The starting design is an antibody Fv set against a PRC-barrel domain-containing protein from an uncultured Solirubrobacteraceae bacterium.

Target: MSDFFMFNETIGKRVEEKDDLEGYEVHARDGKVGTVMDVCDRPGESFIVVDTGRWLLSKKVVLPAGVLERVDHDADRIYVDRSRDEIKGAPAFDESFYRKPEYHEELKRHYTEA

Starting Fv: VH: DVQLQESGPSLVKPSQTLSLTCSVTGDSDSDDDFSWIRKFPGNRLEYMGYVNYDGDTEYNPSLKSRISITRDTSKNQYYLDLNSVTTEDTATYYCANSFFDYWGQGTLVTVSA VL: DIVLTQSPATLSVTPGNSVSLSCRASQSLGKELHWYQQKSHESPRLLIKYASIRFSGIPSRFSGSGSGTDFTLSINSVETEDFGMYFCQQSTDLLITFGGGTKLEIK

Predicted complex (target, then binder):
Amino acid sequence: MSDFFMFNETIGKRVEEKDDLEGYEVHARDGKVGTVMDVCDRPGESFIVVDTGRWLLSKKVVLPAGVLERVDHDADRIYVDRSRDEIKGAPAFDESFYRKPEYHEELKRHYTEA
Amino acid sequence: DVQLQESGPSLVKPSQTLSLTCSVTGDSDSDDDFSWIRKFPGNRLEYMGYVNYDGDTEYNPSLKSRISITRDTSKNQYYLDLNSVTTEDTATYYCANSFFDYWGQGTLVTVSA
Amino acid sequence: DIVLTQSPATLSVTPGNSVSLSCRASQSLGKELHWYQQKSHESPRLLIKYASIRFSGIPSRFSGSGSGTDFTLSINSVETEDFGMYFCQQSTDLLITFGGGTKLEIK
Repeated sequence: MSDFFMFNETIGKRVEEKDDLEGYEVHARDGKVGTVMDVCDRPGESFIVVDTGRWLLSKKVVLPAGVLERVDHDADRIYVDRSRDEIKGAPAFDESFYRKPEYHEELKRHYTEA
Repeated sequence: DVQLQESGPSLVKPSQTLSLTCSVTGDSDSDDDFSWIRKFPGNRLEYMGYVNYDGDTEYNPSLKSRISITRDTSKNQYYLDLNSVTTEDTATYYCANSFFDYWGQGTLVTVSA
Repeated sequence: DIVLTQSPATLSVTPGNSVSLSCRASQSLGKELHWYQQKSHESPRLLIKYASIRFSGIPSRFSGSGSGTDFTLSINSVETEDFGMYFCQQSTDLLITFGGGTKLEIK
């Protein structure tokens, strides 16, 4: 995985087919995560912000482009290749910090280092 | 397709405990959060609280001393207990999921001597 | 608590005309403001999430706009099935609150 914050070619094409994925449901391997609030689609800075409702205390989570497995425009769903436990254990979302490279490096370590 | 249905008594006496059940059927995800909301006469909606999929709860502070929300994941049922009710608790009670895209049909509970 | 103030309280309209419903918040919500319809003897129905995103299956005559403290639900060319109550709801805080509602009725 040479760049964890880049959509792969297949996923990138799915993202480009719709200008706005906001409002899509996000599903982990083992259940629902939440609803897309924001999509950042820039090479090396691509991620989605997901509103988890009341599942997480921080309420929101950043999912790097590298965890996206599939986008289904017919169901308005995004599937991620991680479990809910992995997502819950990620470095917490912070409104003032979530776009900073330091935070993205923490996310990369979390999702790529066992 | 998710279906939510509230059940319980339609009449409760003052000072008693109001107890309601929300039954969830269809393609429901047990990992969702479930909330109780009530609508008073005059169309005012009040969020009461939730239980998340881990079993954690948060309650409206105005109700915190007398509310309990619990779940039974094996039955896919969610419960509301509201203690020490008064006539001011007369309302239609709804359950809903975390993003309020699925609501039960509501059940009217009247608190009257 | 975040207070949501809806106006007008009642809006009378002839079918075919367009209307706008207002929701103002006591503090900034960003875009975390959602709109619901409730017809007589029915449960609330989600229309618009995150200020402007139509929920699945909602007709395109419904649209939402706004951010921060001022939000608008617009219904272009009102149809007879649109009459009922409309509520806004915020989700920026753990304590969810609703607006007092706007009743849309036939003129």

Every structure and outcome here comes from computation, and none from experiment. Heavy and light chain residues carry H: and L:, target residues have no prefix, and numbering is sequential along each chain.

Both chains close around the target loop bearing R54. H:F99 lies across K32, G34 and D51 through G53, and L:Y50 rests beside it on T35, M37 and D51. Salt bridges tie L:E32 to K59 and K60, H:D31 to R84, and H:D54 to K88. Each step edits the reference, the best design so far.

## Step 1: L:Y50F + L:L94Q

L:Y50 covers T35 and M37 and hydrogen-bonds to D51, while L:L94 leans on R54. The binder bearing these edits is predicted to engage the target far less tightly than the reference. No reliable pose emerges. Losing the tyrosine hydroxyl or the leucine's nonpolar surface could be responsible.

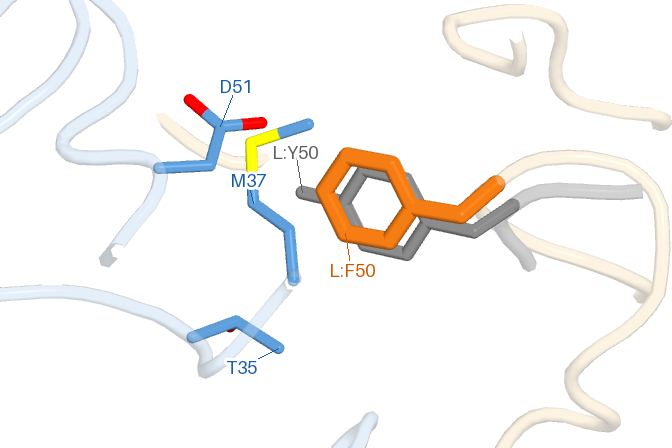
L:Y50F beside T35, M37 and D51, with the old side chain gray, the new one orange and target residues blue. Dashes in these pictures mark polar contacts in a single prediction; the text follows the consensus of the predictions, so the two can differ.

## Step 2: L:S52K + L:D93T

L:S52 has no lasting contact, and L:D93 only grazes R54. This variant is predicted to bind more avidly and becomes the reference. L:K52 brushes D20 and L:T93 brushes K59. Elsewhere, H:D33 gains a salt bridge to R54 and H:F100 settles against it, though three hydrogen bonds go. Lysine may suit the acidic patch near D20, but such faint contacts explain little.

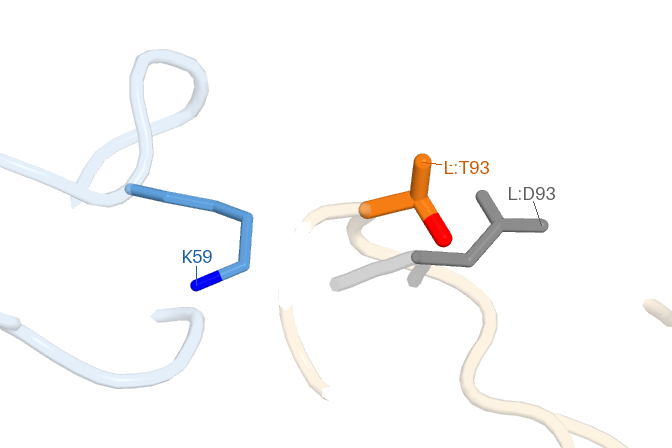
L:D93T with K59.

## Step 3: H:F100E + L:K31H

H:F100 rests against R54, and L:K31 forms a salt bridge with E22. The calculations indicate that these edits strongly disfavor complex formation. The pose becomes uncertain. Histidine is a short, mostly neutral substitute for lysine, and glutamate may be poorly accommodated in place of an aromatic ring.

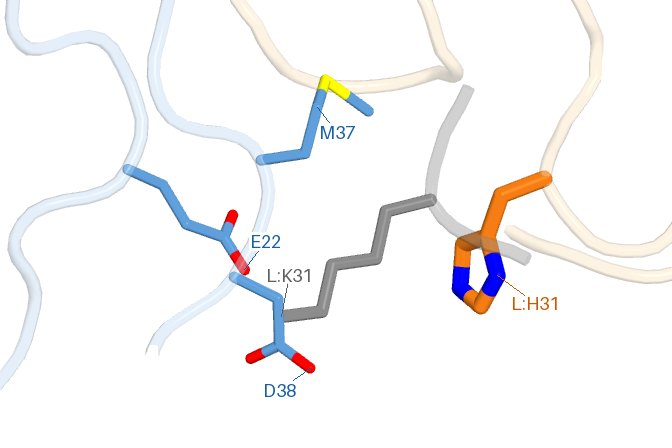
L:K31H with E22, M37 and D38.

## Step 4: H:F99L + L:E32Q

H:F99 spans K32, G34 and D51 through G53; L:E32 touches M37 and pairs with K60, despite sitting near acidic D51. The predicted effect is to weaken binding greatly. H:L99 merely skims K32 and W55, and L:Q32 keeps only M37. A flat ring probably covers this glycine-rich surface better than leucine, and the lost salt bridge may add to the cost.

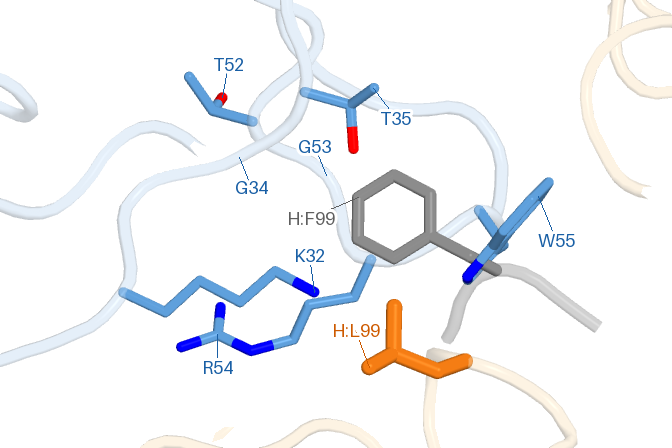
H:F99L among K32, G34, T35 and T52 through W55.

## Step 5: H:D31N + H:S98D

H:D31 no longer holds R84 steadily, and H:S98 hydrogen-bonds to R54 through its own backbone. The edited binder is predicted to engage more tightly and becomes the reference. H:N31 bonds to the D30 backbone and lies against R84. H:D98 contacts G53, bonds to the R54 backbone and takes over the R54 salt bridge from H:D33. A well-placed carboxylate at the arginine and a neutral amide near acidic D30 could both help.

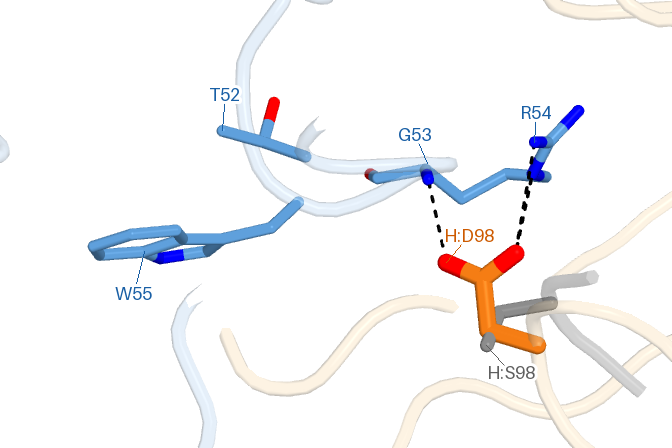
H:S98D beside T52, G53, R54 and W55.

## Step 6: H:F99Y + L:I96D

H:F99 now also reaches T35, while L:I96 sits at the fringe of R54. This variant is expected to bind less avidly than the reference. H:Y99 hydrogen-bonds to the D51 backbone but gives up packing on T35, D51 and T52, and L:D96 pairs with R54. The new polar bonds apparently fail to repay the lost packing.

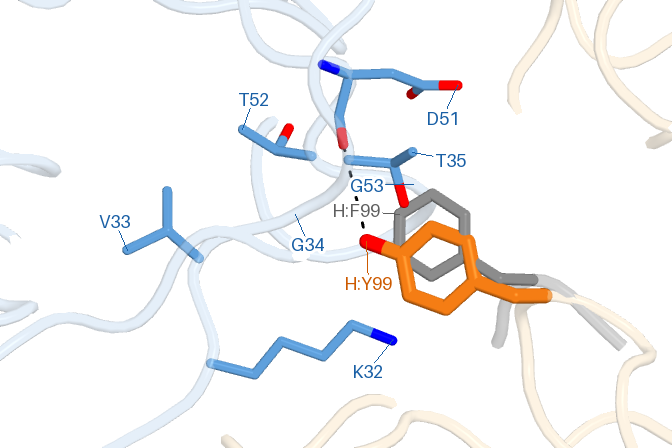
H:F99Y against K32 through T35 and D51 through G53.

## Step 7: H:F99Y + L:S91G

H:F99 covers the same patch, and the L:S91 backbone bonds to K59. In the calculations, this pair strongly disfavors the complex. L:G91 keeps that bond, while H:Y99 bonds to the D51 and G53 backbones and packs only against K32 and G53. Tyrosine again seems to trade away close fit, and glycine may loosen CDR-L3.

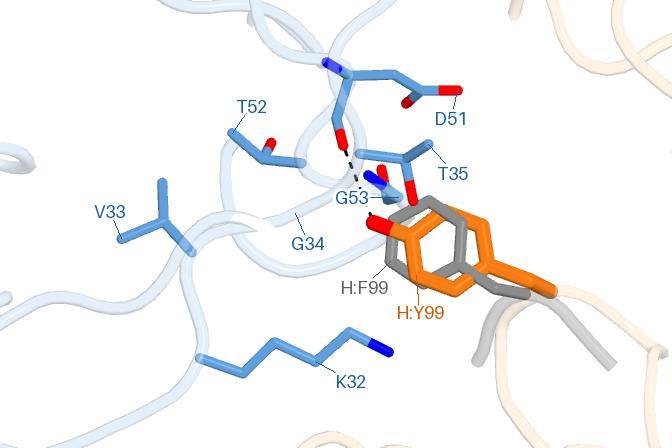
H:F99Y with K32 through T35 and D51 through G53.

## Step 8: L:Y50K + L:L94G

L:Y50 holds T35, M37 and D51; L:L94 lies on R54 and K59. The expected effect is a large weakening of binding. There is no dependable pose. Lysine could in principle pair with D51, but the two edits remove much of the surface that probably seats the light chain.

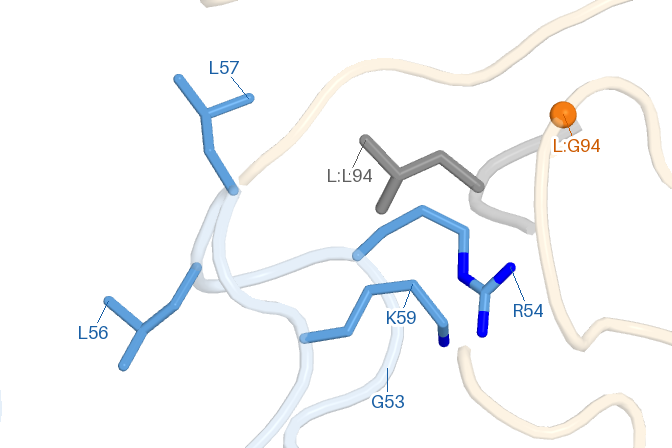
L:L94G laid onto the earlier design's pose, with G53, R54, L56, L57 and K59.

## Step 9: L:G30L + L:I53V

L:G30 makes no steady contact, and L:I53 rests on E22. With these edits the binder is predicted to engage far less tightly. L:V53 still meets E22, L:L30 grazes E95, and L:L94 loses its backbone bond to R54. The contacts hardly explain so large a drop; perhaps CDR-L1 needs glycine's conformational freedom.

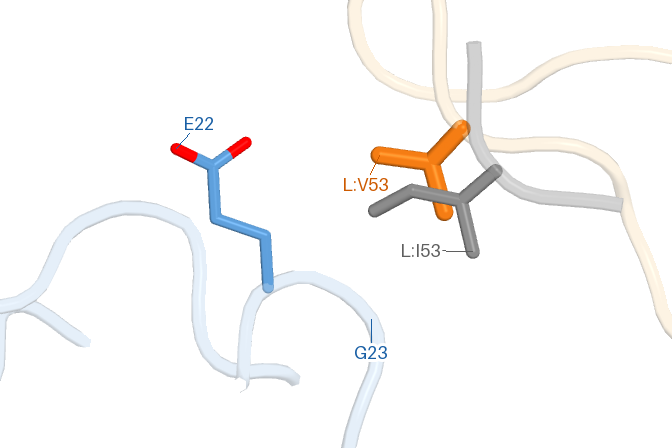
L:I53V with E22 and G23.

## Step 10: L:T93R + L:I96V

Both old residues lightly touch R54, and L:T93 also brushes K59. The variant is predicted to bind about as well as the reference, which stays. The new side chains make the same glancing contacts, suggesting that neither position bears much load.

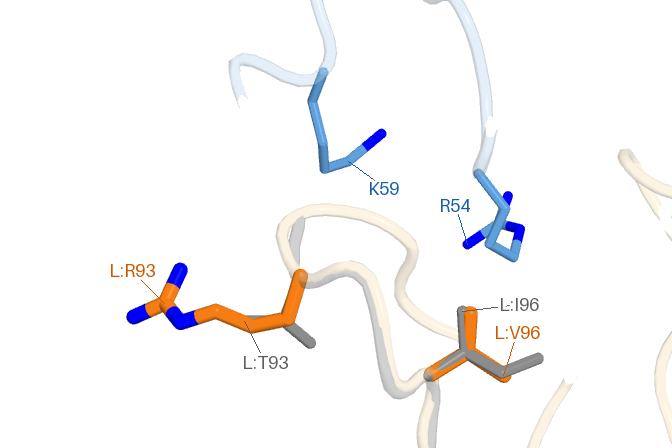
L:T93R and L:I96V with R54 and K59.

## Step 11: H:S35T + L:I96L

H:S35 and L:I96 each just reach R54. The calculations indicate that these edits disfavor complex formation. L:L96 now packs against R54, but H:T35 has no steady contact, and H:D33 and H:N52 lose contacts with the arginine. Reshaping its surroundings may shift it away from the heavy chain.

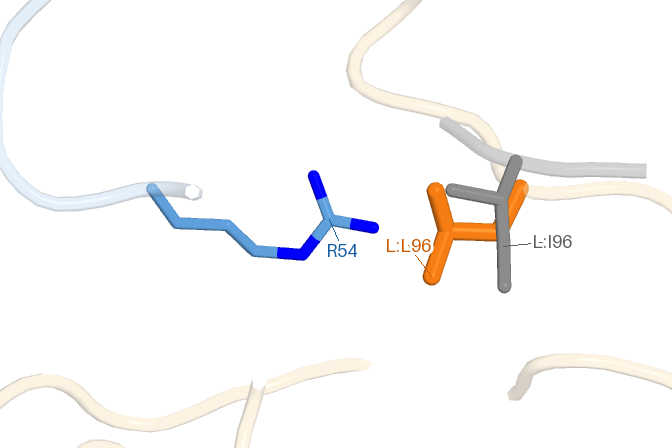
L:I96L with R54.

## Step 12: H:Y50W + L:E32F

H:Y50 flanks R54, and L:E32 touches M37 and pairs with K60. The modelled effect is much weaker binding. No trustworthy pose is found. Both replacements are bulkier and may crowd the interface, and phenylalanine cannot supply the salt bridge.

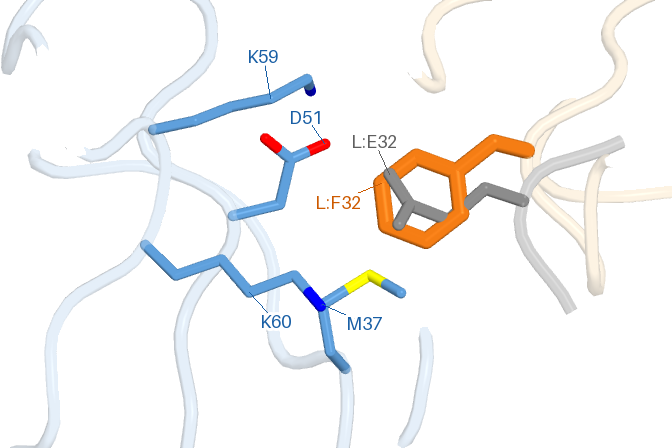
L:E32F with M37, D51, K59 and K60.

## Step 13: H:D33T + H:F99R

H:D33 lies against R54 and bonds to the W55 backbone, while H:F99 covers its broad patch. This binder is predicted to engage far less tightly than the reference. H:T33 has no lasting contact, H:R99 keeps only T52 and G53, and H:N31 lets go of D30 and R84. Shedding both a ring and an acid, while adding positive charge near K32 and R54, plausibly unseats the heavy chain.

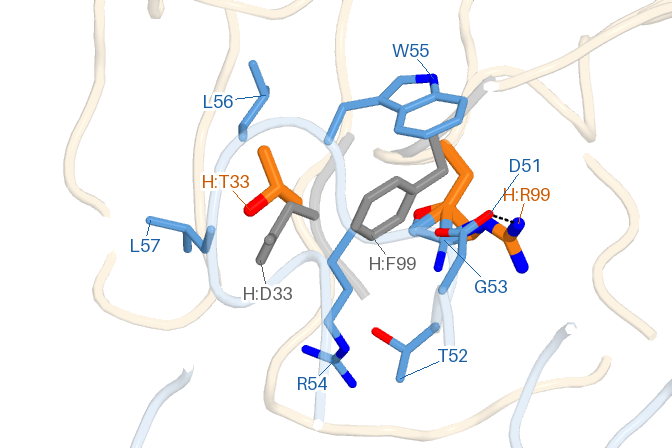
H:F99R and H:D33T with D51 through L57, the old binder laid onto the new pose.

## Step 14: L:K52M + L:L94F

L:K52 now skims E22, and L:L94 packs against R54 and K59. The variant is expected to bind far less avidly. L:M52 makes no steady contact, and L:F94 retains the backbone bond to R54 but loses the packing. Leucine may fit between those side chains better than a rigid ring, though the missing lysine charge could also matter.

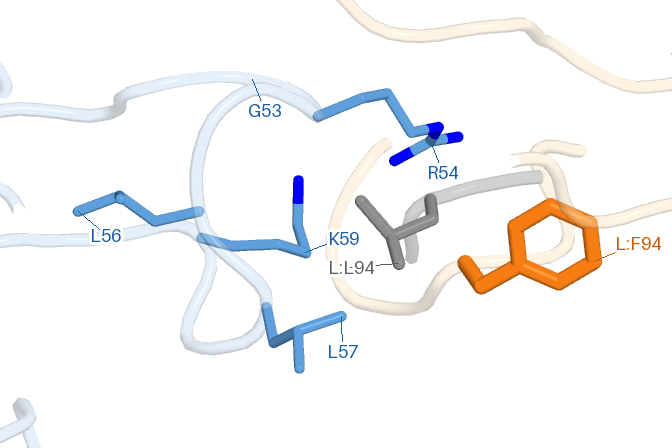
L:L94F with G53, R54, L56, L57 and K59.

## Step 15: H:N31E + L:E32I

H:N31 contacts D30 and R84, and L:E32 contacts M37 and K60. By calculation, these edits strongly disfavor the complex. H:E31 finds no stable partner, and L:I32 keeps M37 alone. As with glutamine, touching M37 seems insufficient without the K60 salt bridge, and H:E31 may be repelled by D30.

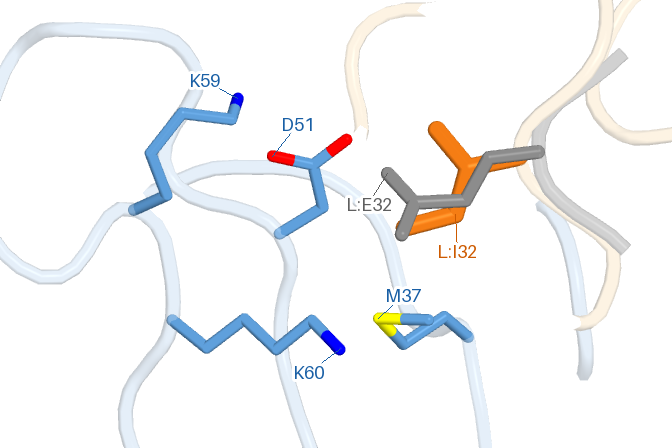
L:E32I with M37, D51, K59 and K60.

## Step 16: L:K31R + L:T93N

L:K31 pairs with E22 and bonds to the M37 backbone; L:T93 grazes R54 and K59. The predicted effect is to weaken binding. L:R31 preserves both interactions, but L:N93 loses touch, L:L94 leaves K59, and H:D33 and H:N52 lose contacts with R54. The cost may lie in these small shifts around the loop.

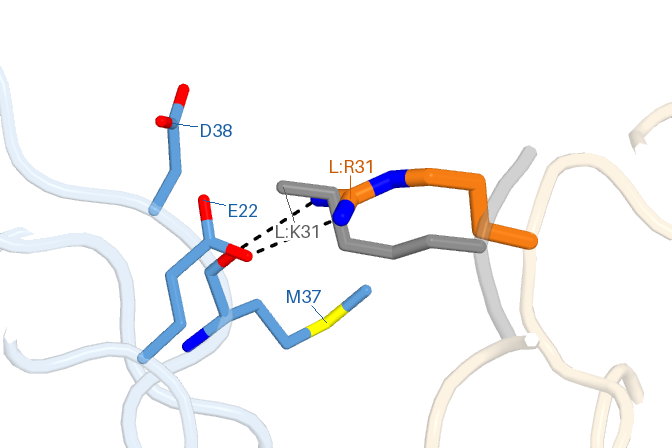
L:K31R with E22, M37 and D38.

## Step 17: H:S35E + L:K49L

H:S35 borders R54, and the framework residue L:K49 rests on G23 and bonds to its backbone. The edited binder is expected to engage less tightly. H:E35 forms a salt bridge with R54, but H:D98 loses its own, so the acids seem to compete. L:L49, with no side-chain donor, only brushes G23 and T35.

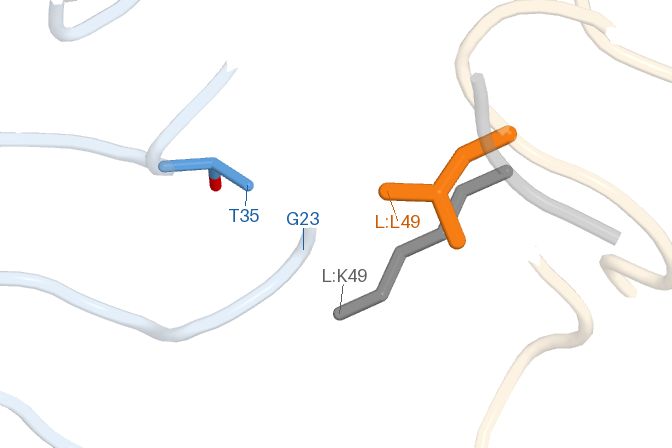
L:K49L with G23 and T35.

## Step 18: L:Y50G + L:T93V

L:Y50 lies on T35 and M37 and bonds to D51, while L:T93 skims R54 and K59. This variant is predicted to bind far less avidly than the reference. Its placement is unresolved. Removing the whole tyrosine side chain is the likelier cause, since valine preserves threonine's shape at a marginal contact.

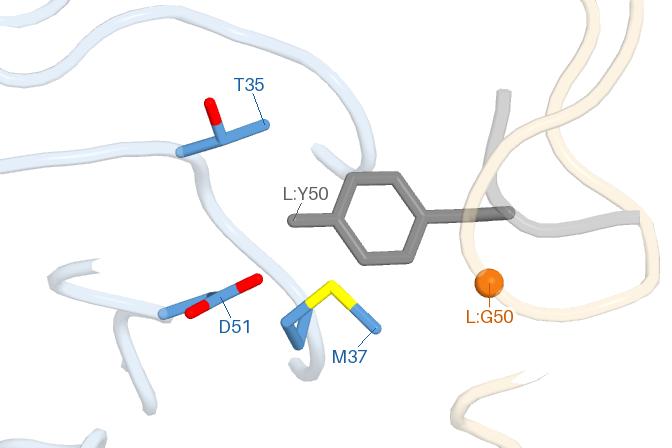
L:Y50G with T35, M37 and D51.

## The final design

The best design is the step 5 variant, carrying H:D31N + H:S98D + L:S52K + L:D93T. It is predicted to bind far better than the start, with moderate confidence in the modelled interface.

Final Fv: VH: DVQLQESGPSLVKPSQTLSLTCSVTGDSDSNDDFSWIRKFPGNRLEYMGYVNYDGDTEYNPSLKSRISITRDTSKNQYYLDLNSVTTEDTATYYCANDFFDYWGQGTLVTVSA VL: DIVLTQSPATLSVTPGNSVSLSCRASQSLGKELHWYQQKSHESPRLLIKYAKIRFSGIPSRFSGSGSGTDFTLSINSVETEDFGMYFCQQSTTLLITFGGGTKLEIK

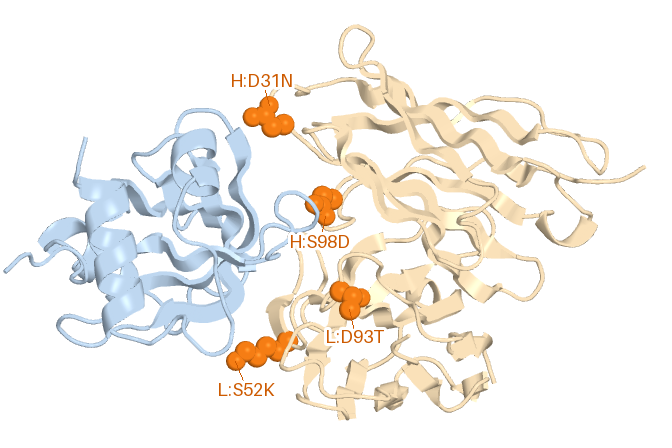
The final complex, with the target pale blue, the binder pale orange and side chains that differ from the start as orange spheres.

## What this target wants

Edits always came in pairs, so individual preferences are inferences. The predictions favor enclosing R54 with an aspartate at H:98, supported by H:D33, H:Y50, H:N52 and a leucine at L:94. Beside it, they favor phenylalanine at H:99 over the G34 and G53 surface, and tyrosine at L:50 to cover T35 and M37 while bonding to D51.

Around the rim, they favor glutamate at L:32 for K60, asparagine at H:31 between D30 and R84, and lysines at L:31, L:49 and L:52 facing the stretch around E22 and G23. H:D54 pairs with K88 but is never varied. L:93 and L:96 accept some substitutions.

The predictions argue against replacing the two central aromatics, removing the L:32 charge, or crowding R54 with further acids or bulk. A new hydrogen bond or salt bridge seems to offer little when it displaces contacts already there.